Editing a nanobody against Pcc1

The target is the transcription factor Pcc1 from an unclassified Candidatus Micrarchaeota organism.

Target sequence: MKAVIETGFANANAAKKALSVMKTTSPKAEDEDDSAAVKRAEVTFSCKGSSLHCVVSAKDFTALRARVTSLLRDLRVVYDAAEAAQGN

Starting nanobody, numbered sequentially along the chain: QVQLQESGGGLVQAGGSLRLSCAASGNILSDSFIGWYRQAPGKEREFVAGIYGVFTIYADSVKGRFTISRDNAKNTVYLQMNSLKPEDTAVYYCAAFDIDDDNDYWGQGTQVTVSS

Predicted complex (target, then binder):
């Protein structure tokens, strides 16, 4: 199952900074042997223009909802920080 | 406490468009997830699209054809469905939940039928 999370930032530079933060702060099992977190869902981040895209892949609806919900909490924090940095 | 009412379903030919509405009553907060789910006869319910604050979420199967939007003044969420296909035929449900809470609210559903 796949879902795409989308949001627009003030400009392309803001979106790229948010992408960098998400890649750094998102739980990733690369340095940890935490194969359970990797097996529940895969997440890919990318930018196009001023938009950030997150593609979430999971084996079932419960895992998809859990991972999307976790990402939305993190994205809300990153988005609010980016808005604050723009003087908004 | 929260009640959701779907509208806008109906019969449409393939390639056509429909706009679904989900009117919310009660205390839906701006930080609630509001989404659309669908269930075809003999199939499991599946996620279609959702909105959470400034974030939009789409199932891969509908991305590029469906657009979710919100009118906060009317406390209503819309699903614009374009380029409809027979496989989009289902009962469409609106649902809401707080992202930090397990309380889910569901509408009664609206039928969408896409004829070839």
């Amino acid at each position: 199952m796949k879902a795409v999370i989308e949001t627009g930032f003030a400009n392309a530079n803001a979106a790229k900074k948010a992408l960098s933060v998400m890649k750094t702060t998102s739980p990733k099992a690369e340095d940890e042997d935490d194969s359970a977190a990797v097996k529940r869902a895969e997440v890919t981040f990318s930018c196009k223009g001023s938009s950030l895209h997150c593609v979430v892949s999971a084996k079932d609806f419960t895992a998809l909802r859990a991972r999307v919900t976790s990402l939305l909490r993190d994205l809300r924090v990153v988005y609010d920080a980016a808005e604050a940095a723009q003087g908004n | 406490q929260v009640q959701l009412q779907e509208s806008g379903g109906g019969l449409v030919q393939a390639g056509g468009s429909l706009r679904l509405s989900c009117a919310a009553s009660g205390n839906i907060l701006s930080d609630s997830f509001i989404g659309w789910y669908r269930q075809a006869p003999g199939k499991e319910r599946e996620f279609v699209a959702g909105i959470y604050g400034v974030f939009t979420i789409y199932a891969d199967s509908v991305k590029g054809r469906f657009t979710i939007s919100r009118d906060n003044a009317k406390n209503t969420v819309y699903l614009q469905m374009n380029s409809l296909k027979p496989e989009d035929t289902a009962v469409y449900y609106c649902a809401a939940f707080d992202i930090d809470d397990d309380n889910d609210y569901w509408g009664q559903g609206t039928q969408v039928t896409v004829s070839s």

All structures here are computed, and every verdict on binding is a prediction drawn from a modelled interface, not a measurement.

The starting nanobody is our first reference, and we begin with Y52S in its CDR2 loop. Y52 rests against the target's L72 and R76 and hydrogen bonds to the arginine. The modelled interaction gets much weaker, so the edit is dropped. The mutant has no reliable bound pose. Serine keeps a hydroxyl, but it is probably too short to reach R76 or to cover the leucine as the ring does.

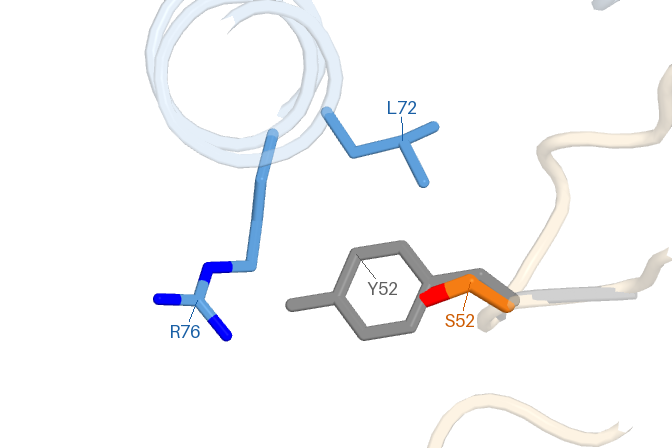
Y52S overlaid on the reference pose, with the old side chain in gray, the new one in orange and the target's L72 and R76 in blue. Each close-up shows one of several predicted models, with close polar atoms joined by dashes; some don't hold up in repeat predictions, and the text doesn't count them.

Also in CDR2 is F55I. The phenylalanine spans I5 and T7 on a target strand and L72, L75, R76 and Y79 on a helix. This mutant comes out behind in the prediction and is set aside. Isoleucine loses touch with I5 and R76, and its short, branched shape may be a poor fit between strand and helix.

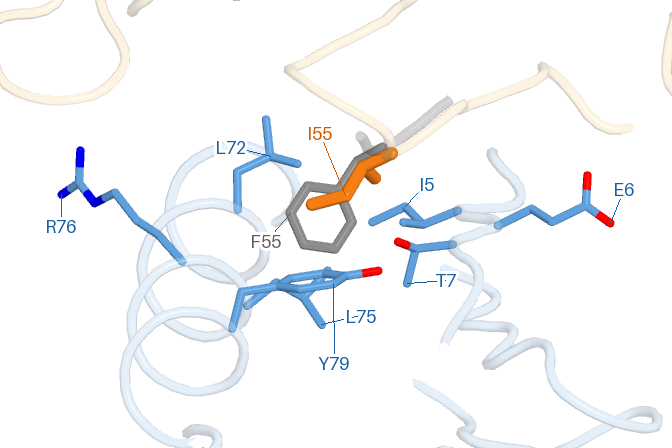
F55I among the target's I5, T7, L72, L75, R76 and Y79.

F97L moves to CDR3, where F97 lies against the target's R65. The predicted effect is negative, and F97 stays. Leucine still meets R65 and the nanobody's F47 picks up target A3, but the salt bridge from nanobody D100 to target R73 disappears. An aromatic face can interact favorably with arginine's positive charge, which leucine has little means of doing.

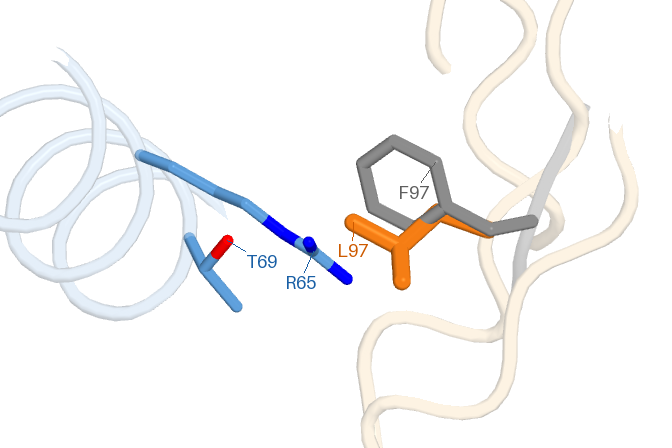
F97L with the target's R65 and T69.

In CDR1, F33R replaces a ring that touches the target's L72. The edit is predicted to destabilize the complex severely and is discarded. No convincing pose emerges, plausibly because it puts a positive charge against a hydrophobic residue on an already arginine-rich helix.

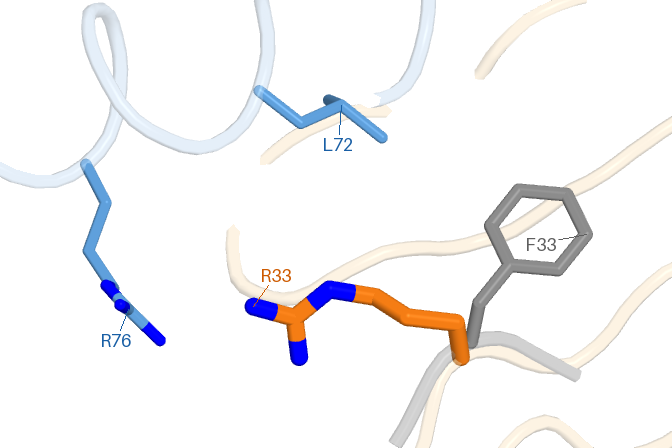
F33R overlaid on the reference pose, near the target's L72 and R76.

G53R adds a side chain to a CDR2 position that has no consistent contact with the target. The modelled interaction gets stronger, and this mutant becomes the reference. R53 forms a salt bridge with the target's D80 and lies along R76. Elsewhere, nanobody F47 gains target A3, while F55 and K63 lose packing against target I5 and E6, respectively. The new bridge and packing seem to outweigh the cost of bringing like charges together.

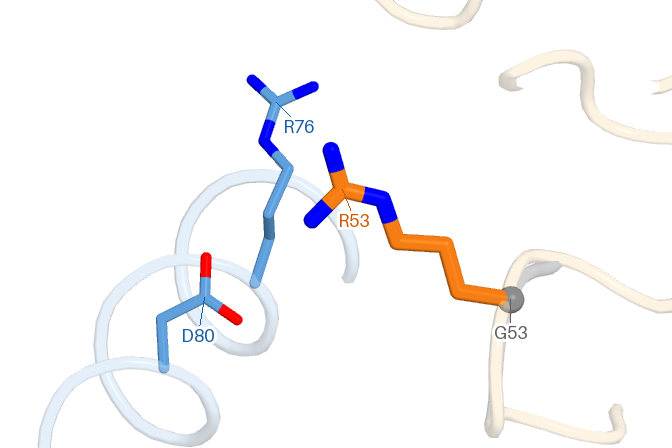
G53R with the target's R76 and D80.

D31W and F33V arrive together in CDR1. D31 only grazes the target's R76, while F33 touches L72. The prediction is essentially unchanged, so neither is kept. W31 finds no lasting partner and V33 still reaches L72, with some contacts shuffling elsewhere. Position 33 may need hydrophobic character more than a ring, although the paired edit could hide offsetting effects.

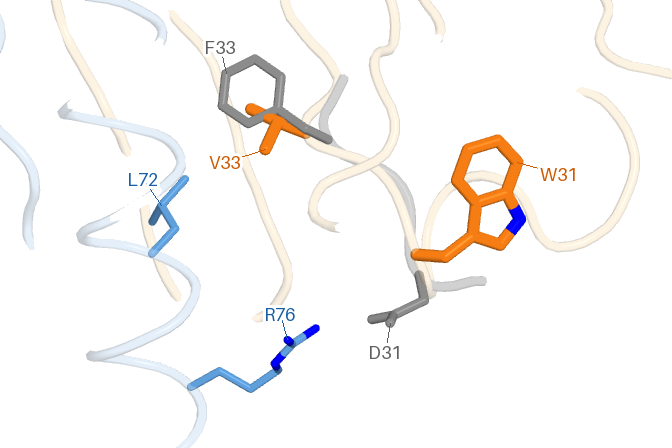
D31W and F33V with the target's L72 and R76.

I57M changes a CDR2 residue nestled against the target's I5, V68 and L72. The mutant comes out about level in the prediction, and the reference stands. Methionine keeps I5 and L72 but gives up V68. Nanobody T56 loses its backbone hydrogen bond to target E6, while F47, K63 and W106 gain packing. These gains and losses may simply cancel.

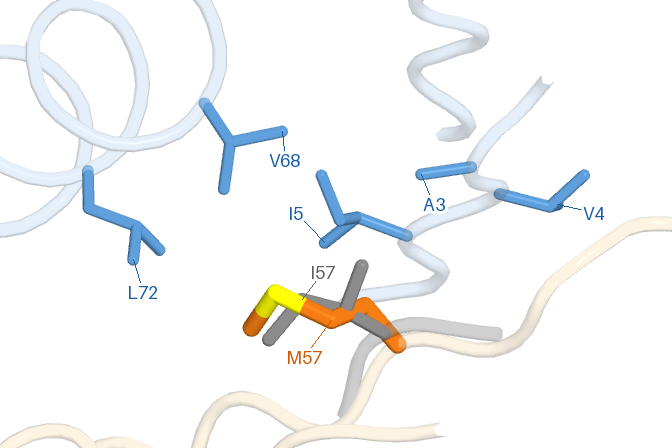
I57M near the target's I5, V68 and L72.

Next, T56L is paired with I57V. T56 makes a backbone-to-backbone hydrogen bond with the target's E6, and I57 touches I5, V68 and L72. The pair is predicted to stabilize the complex, and both edits enter the reference. L56 preserves the backbone bond, while V57 holds I5 and V68 and lets go of L72. A smaller residue at 57 might help the loop settle against the target strand, but the contacts show no obvious gain, and neither edit can be credited alone.

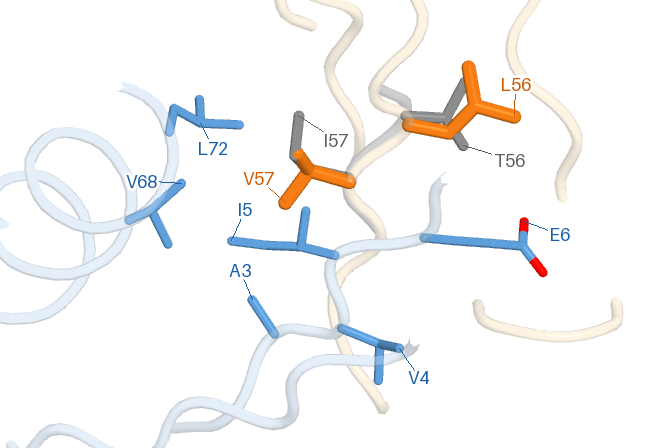
T56L and I57V with the target's I5, E6, V68 and L72.

F97K puts a lysine in place of the CDR3 ring that leans on the target's R65. The predicted effect is strongly negative, and the edit is rejected. The model cannot place this mutant with confidence. Repulsion between lysine and arginine is the likely cause, on top of the lost ring.

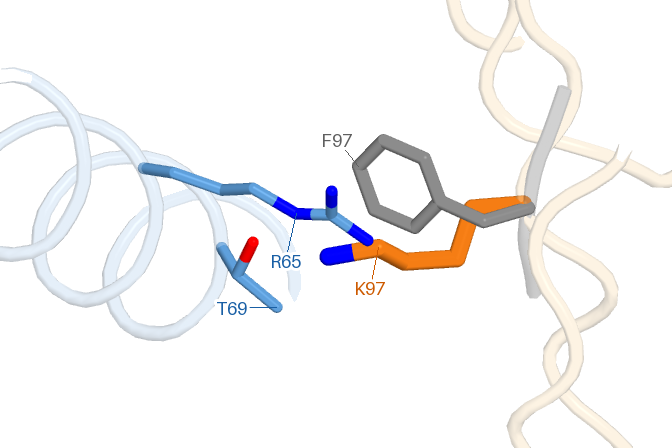
F97K overlaid on the reference pose, beside the target's R65 and T69.

R53S shortens the CDR2 side chain that bridges to the target's D80 and runs along R76. The modelled interaction weakens, so R53 remains. Serine merely brushes R76 and has no bridge to D80. Nanobody D100, which in this reference pairs with R76, loses that salt bridge too, though V57 gains target L72. This supports the idea that arginine's reach and charge are what help at 53.

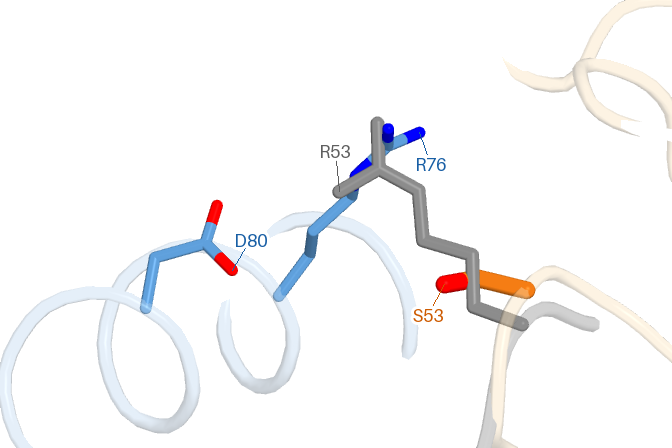
R53S with the target's R76 and D80.

F55M returns to the CDR2 ring, which now touches the target's T7, L72, L75, R76 and Y79. The mutant comes out ahead in the prediction and takes over as the reference. Methionine keeps only T7, L72 and L75, so more extensive contact cannot be the explanation. Its flexible, unbranched chain may fit between strand and helix more comfortably than either a rigid ring or isoleucine.

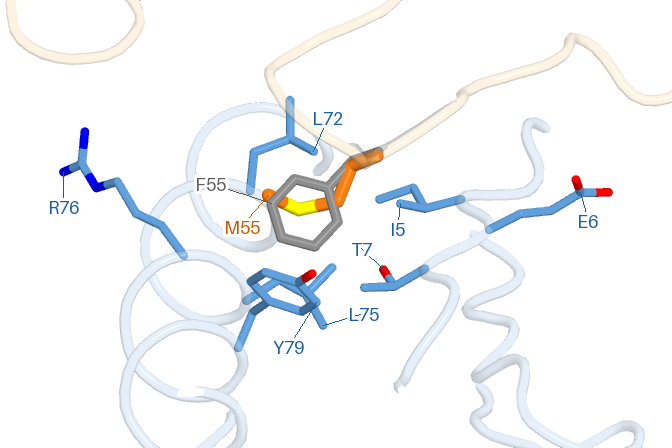
F55M among the target's T7, L72, L75, R76 and Y79.

M55I then swaps that methionine, with its contacts to target T7, L72 and L75, for a side chain of similar size. The modelled interaction becomes far weaker, and M55 is retained. Isoleucine touches the same residues, but nanobody Y52 loses its hydrogen bond to target R76, even as I99 gains packing there. Branching next to the backbone may disturb the loop, which would fit isoleucine's poor showing in both backgrounds.

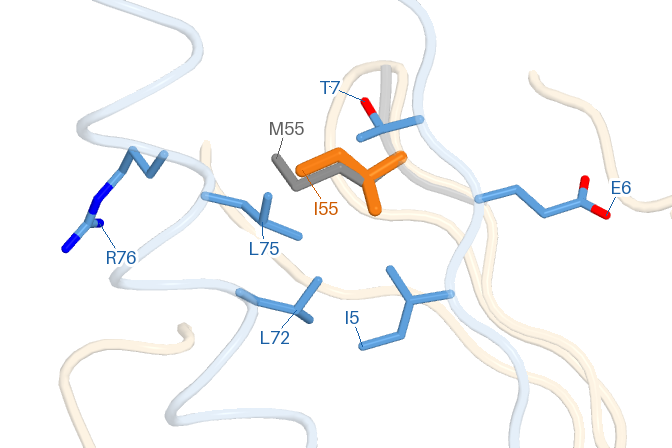
M55I with the target's T7, L72, L75 and R76.

In CDR3, I99T alters a residue that sits against the target's T69, L72 and R73 and makes a backbone hydrogen bond to R73. It is predicted to destabilize the complex and is not adopted. Threonine hardly reaches R73. Nanobody M55 gains target I5, but Y37, F97 and D100 lose their hold on target F61, R65 and R76, respectively. Isoleucine's hydrophobic bulk appears to anchor this side of the interface.

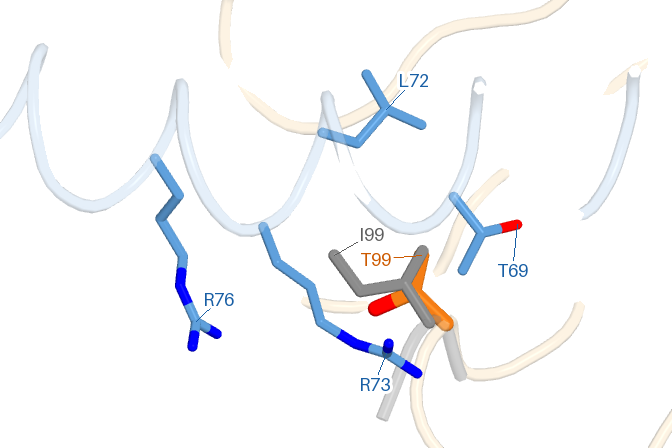
I99T with the target's T69, L72, R73 and R76.

D102Y and D104E make a double edit further along CDR3. D102 has no regular partner, and D104 forms a salt bridge with the target's R65. The predicted effect is neutral, leaving the reference as it is. Y102 just skims R65 and E104 keeps the bridge, suggesting that either acid can serve at 104.

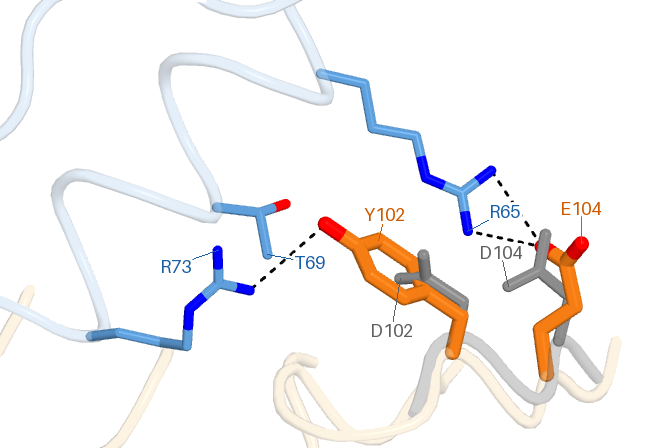
D102Y and D104E near the target's R65, T69 and R73.

F97D tries an acid in place of the CDR3 ring beside the target's R65. The modelled interaction stays about as strong, and the edit is not carried forward. D97 forms a salt bridge with R65, which apparently makes up for the lost packing. Taken with leucine and lysine, this suggests that position 97 needs something that complements a positive charge, either an aromatic face or a carboxylate.

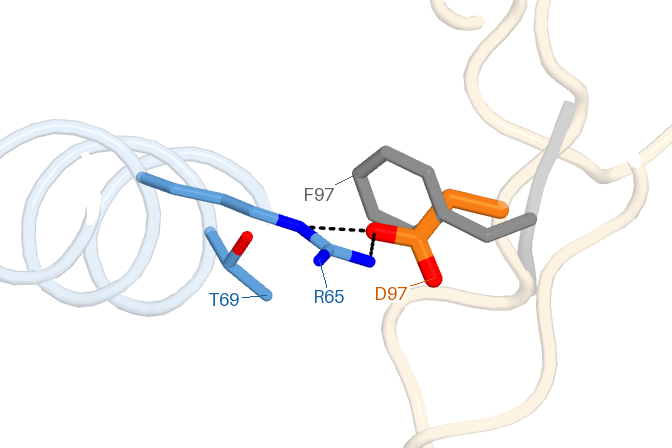
F97D with the target's R65 and T69.

Back in CDR2, V57W enlarges the residue that touches the target's I5 and V68. This mutant falls far behind in the prediction, so valine stays. It yields no dependable pose. A site that accepts valine, isoleucine and methionine probably lacks room for tryptophan's broad, rigid rings.

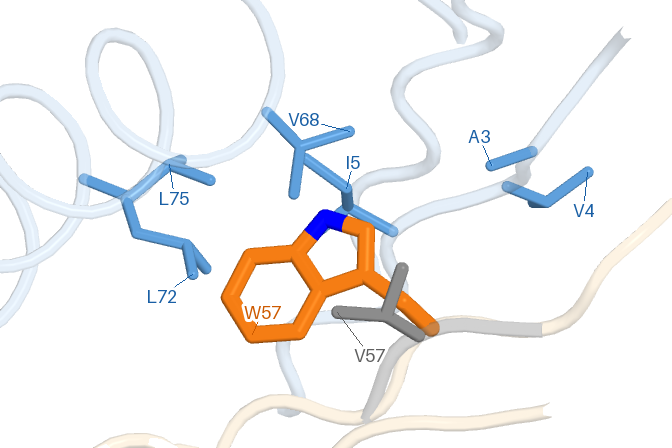
V57W overlaid on the reference pose, near the target's I5, V68 and L72.

Y52W is combined with V57I. Y52 contacts the target's L72 and R76, hydrogen bonding to the latter, and V57 meets I5 and V68. The pair is predicted to destabilize the complex greatly, and both edits are dropped. W52 keeps the packing without the hydrogen bond, I57 touches only I5, and nanobody Y58 and K63 no longer pack against target E6. Since earlier references tolerate I57, tryptophan is the likelier culprit, but this mutant does not separate the two.

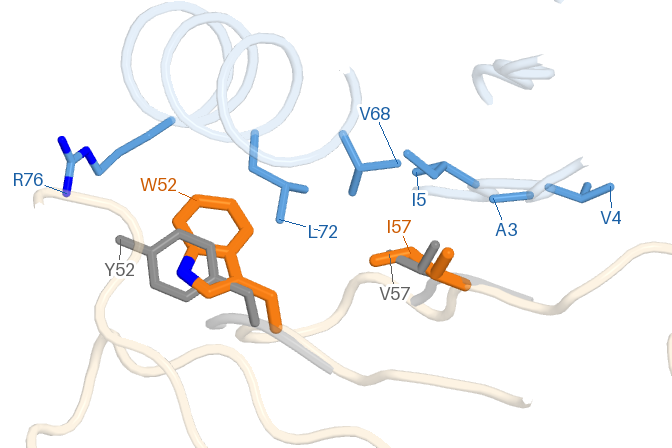
Y52W and V57I with the target's I5, V68, L72 and R76.

L29I changes a CDR1 residue with no persistent target contact. The prediction barely moves, and L29 is kept. Isoleucine does not engage the target either, as one might expect of a conservative swap away from the interface.

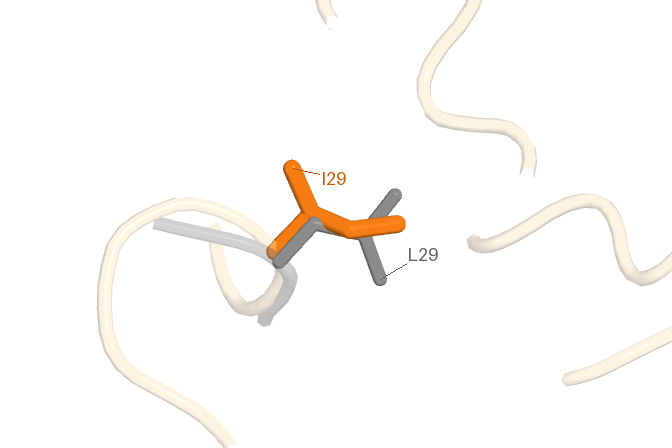
L29I, with no target residue close enough to be drawn.

The best design overall carries G53R, F55M, T56L and I57V, all in CDR2. It comes out far ahead of the starting nanobody in the prediction, with a confidently modelled interface.

Final sequence: QVQLQESGGGLVQAGGSLRLSCAASGNILSDSFIGWYRQAPGKEREFVAGIYRVMLVYADSVKGRFTISRDNAKNTVYLQMNSLKPEDTAVYYCAAFDIDDDNDYWGQGTQVTVSS

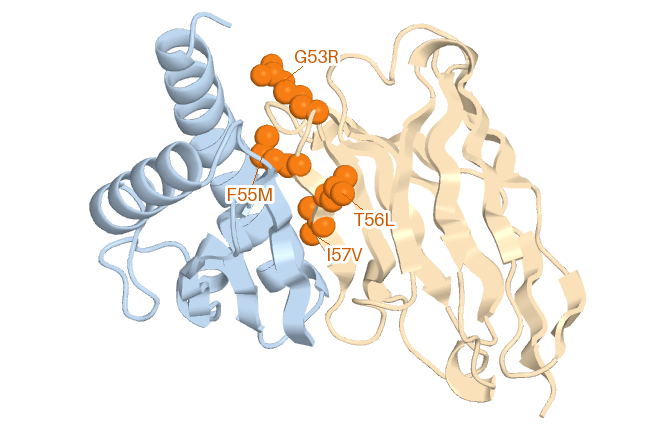
The final complex, with the target in pale blue, the nanobody in pale orange and the side chains that differ from the start as orange spheres.

For this target, the predictions favor a binder that pairs with the exposed strand and covers the hydrophobic patch beside it. In the final model, nanobody L56, Y58 and D60 make backbone hydrogen bonds to target E6, V4 and K2, and K63 adds a salt bridge to E6. The patch around target I5, V68, L72 and L75 is best served by a flexible methionine at nanobody position 55 and a modest aliphatic residue at 57, with valine there favored in combination with L56. Target L72 is also covered by a hydrophobic residue at 33, isoleucine at 99 and tyrosine at 52, which offers a hydrogen bond to R76 as well.

Around that patch, the predictions favor matching the target's charges: arginine at nanobody position 53 for D80, an acid at 100 for R76, an acid at 104 for R65, and phenylalanine or aspartate at 97, also for R65. They disfavor positive charge at 33 or 97, leucine at 97, isoleucine at 55, tryptophan at 57 and probably at 52, and small polar replacements at 52, 53 or 99.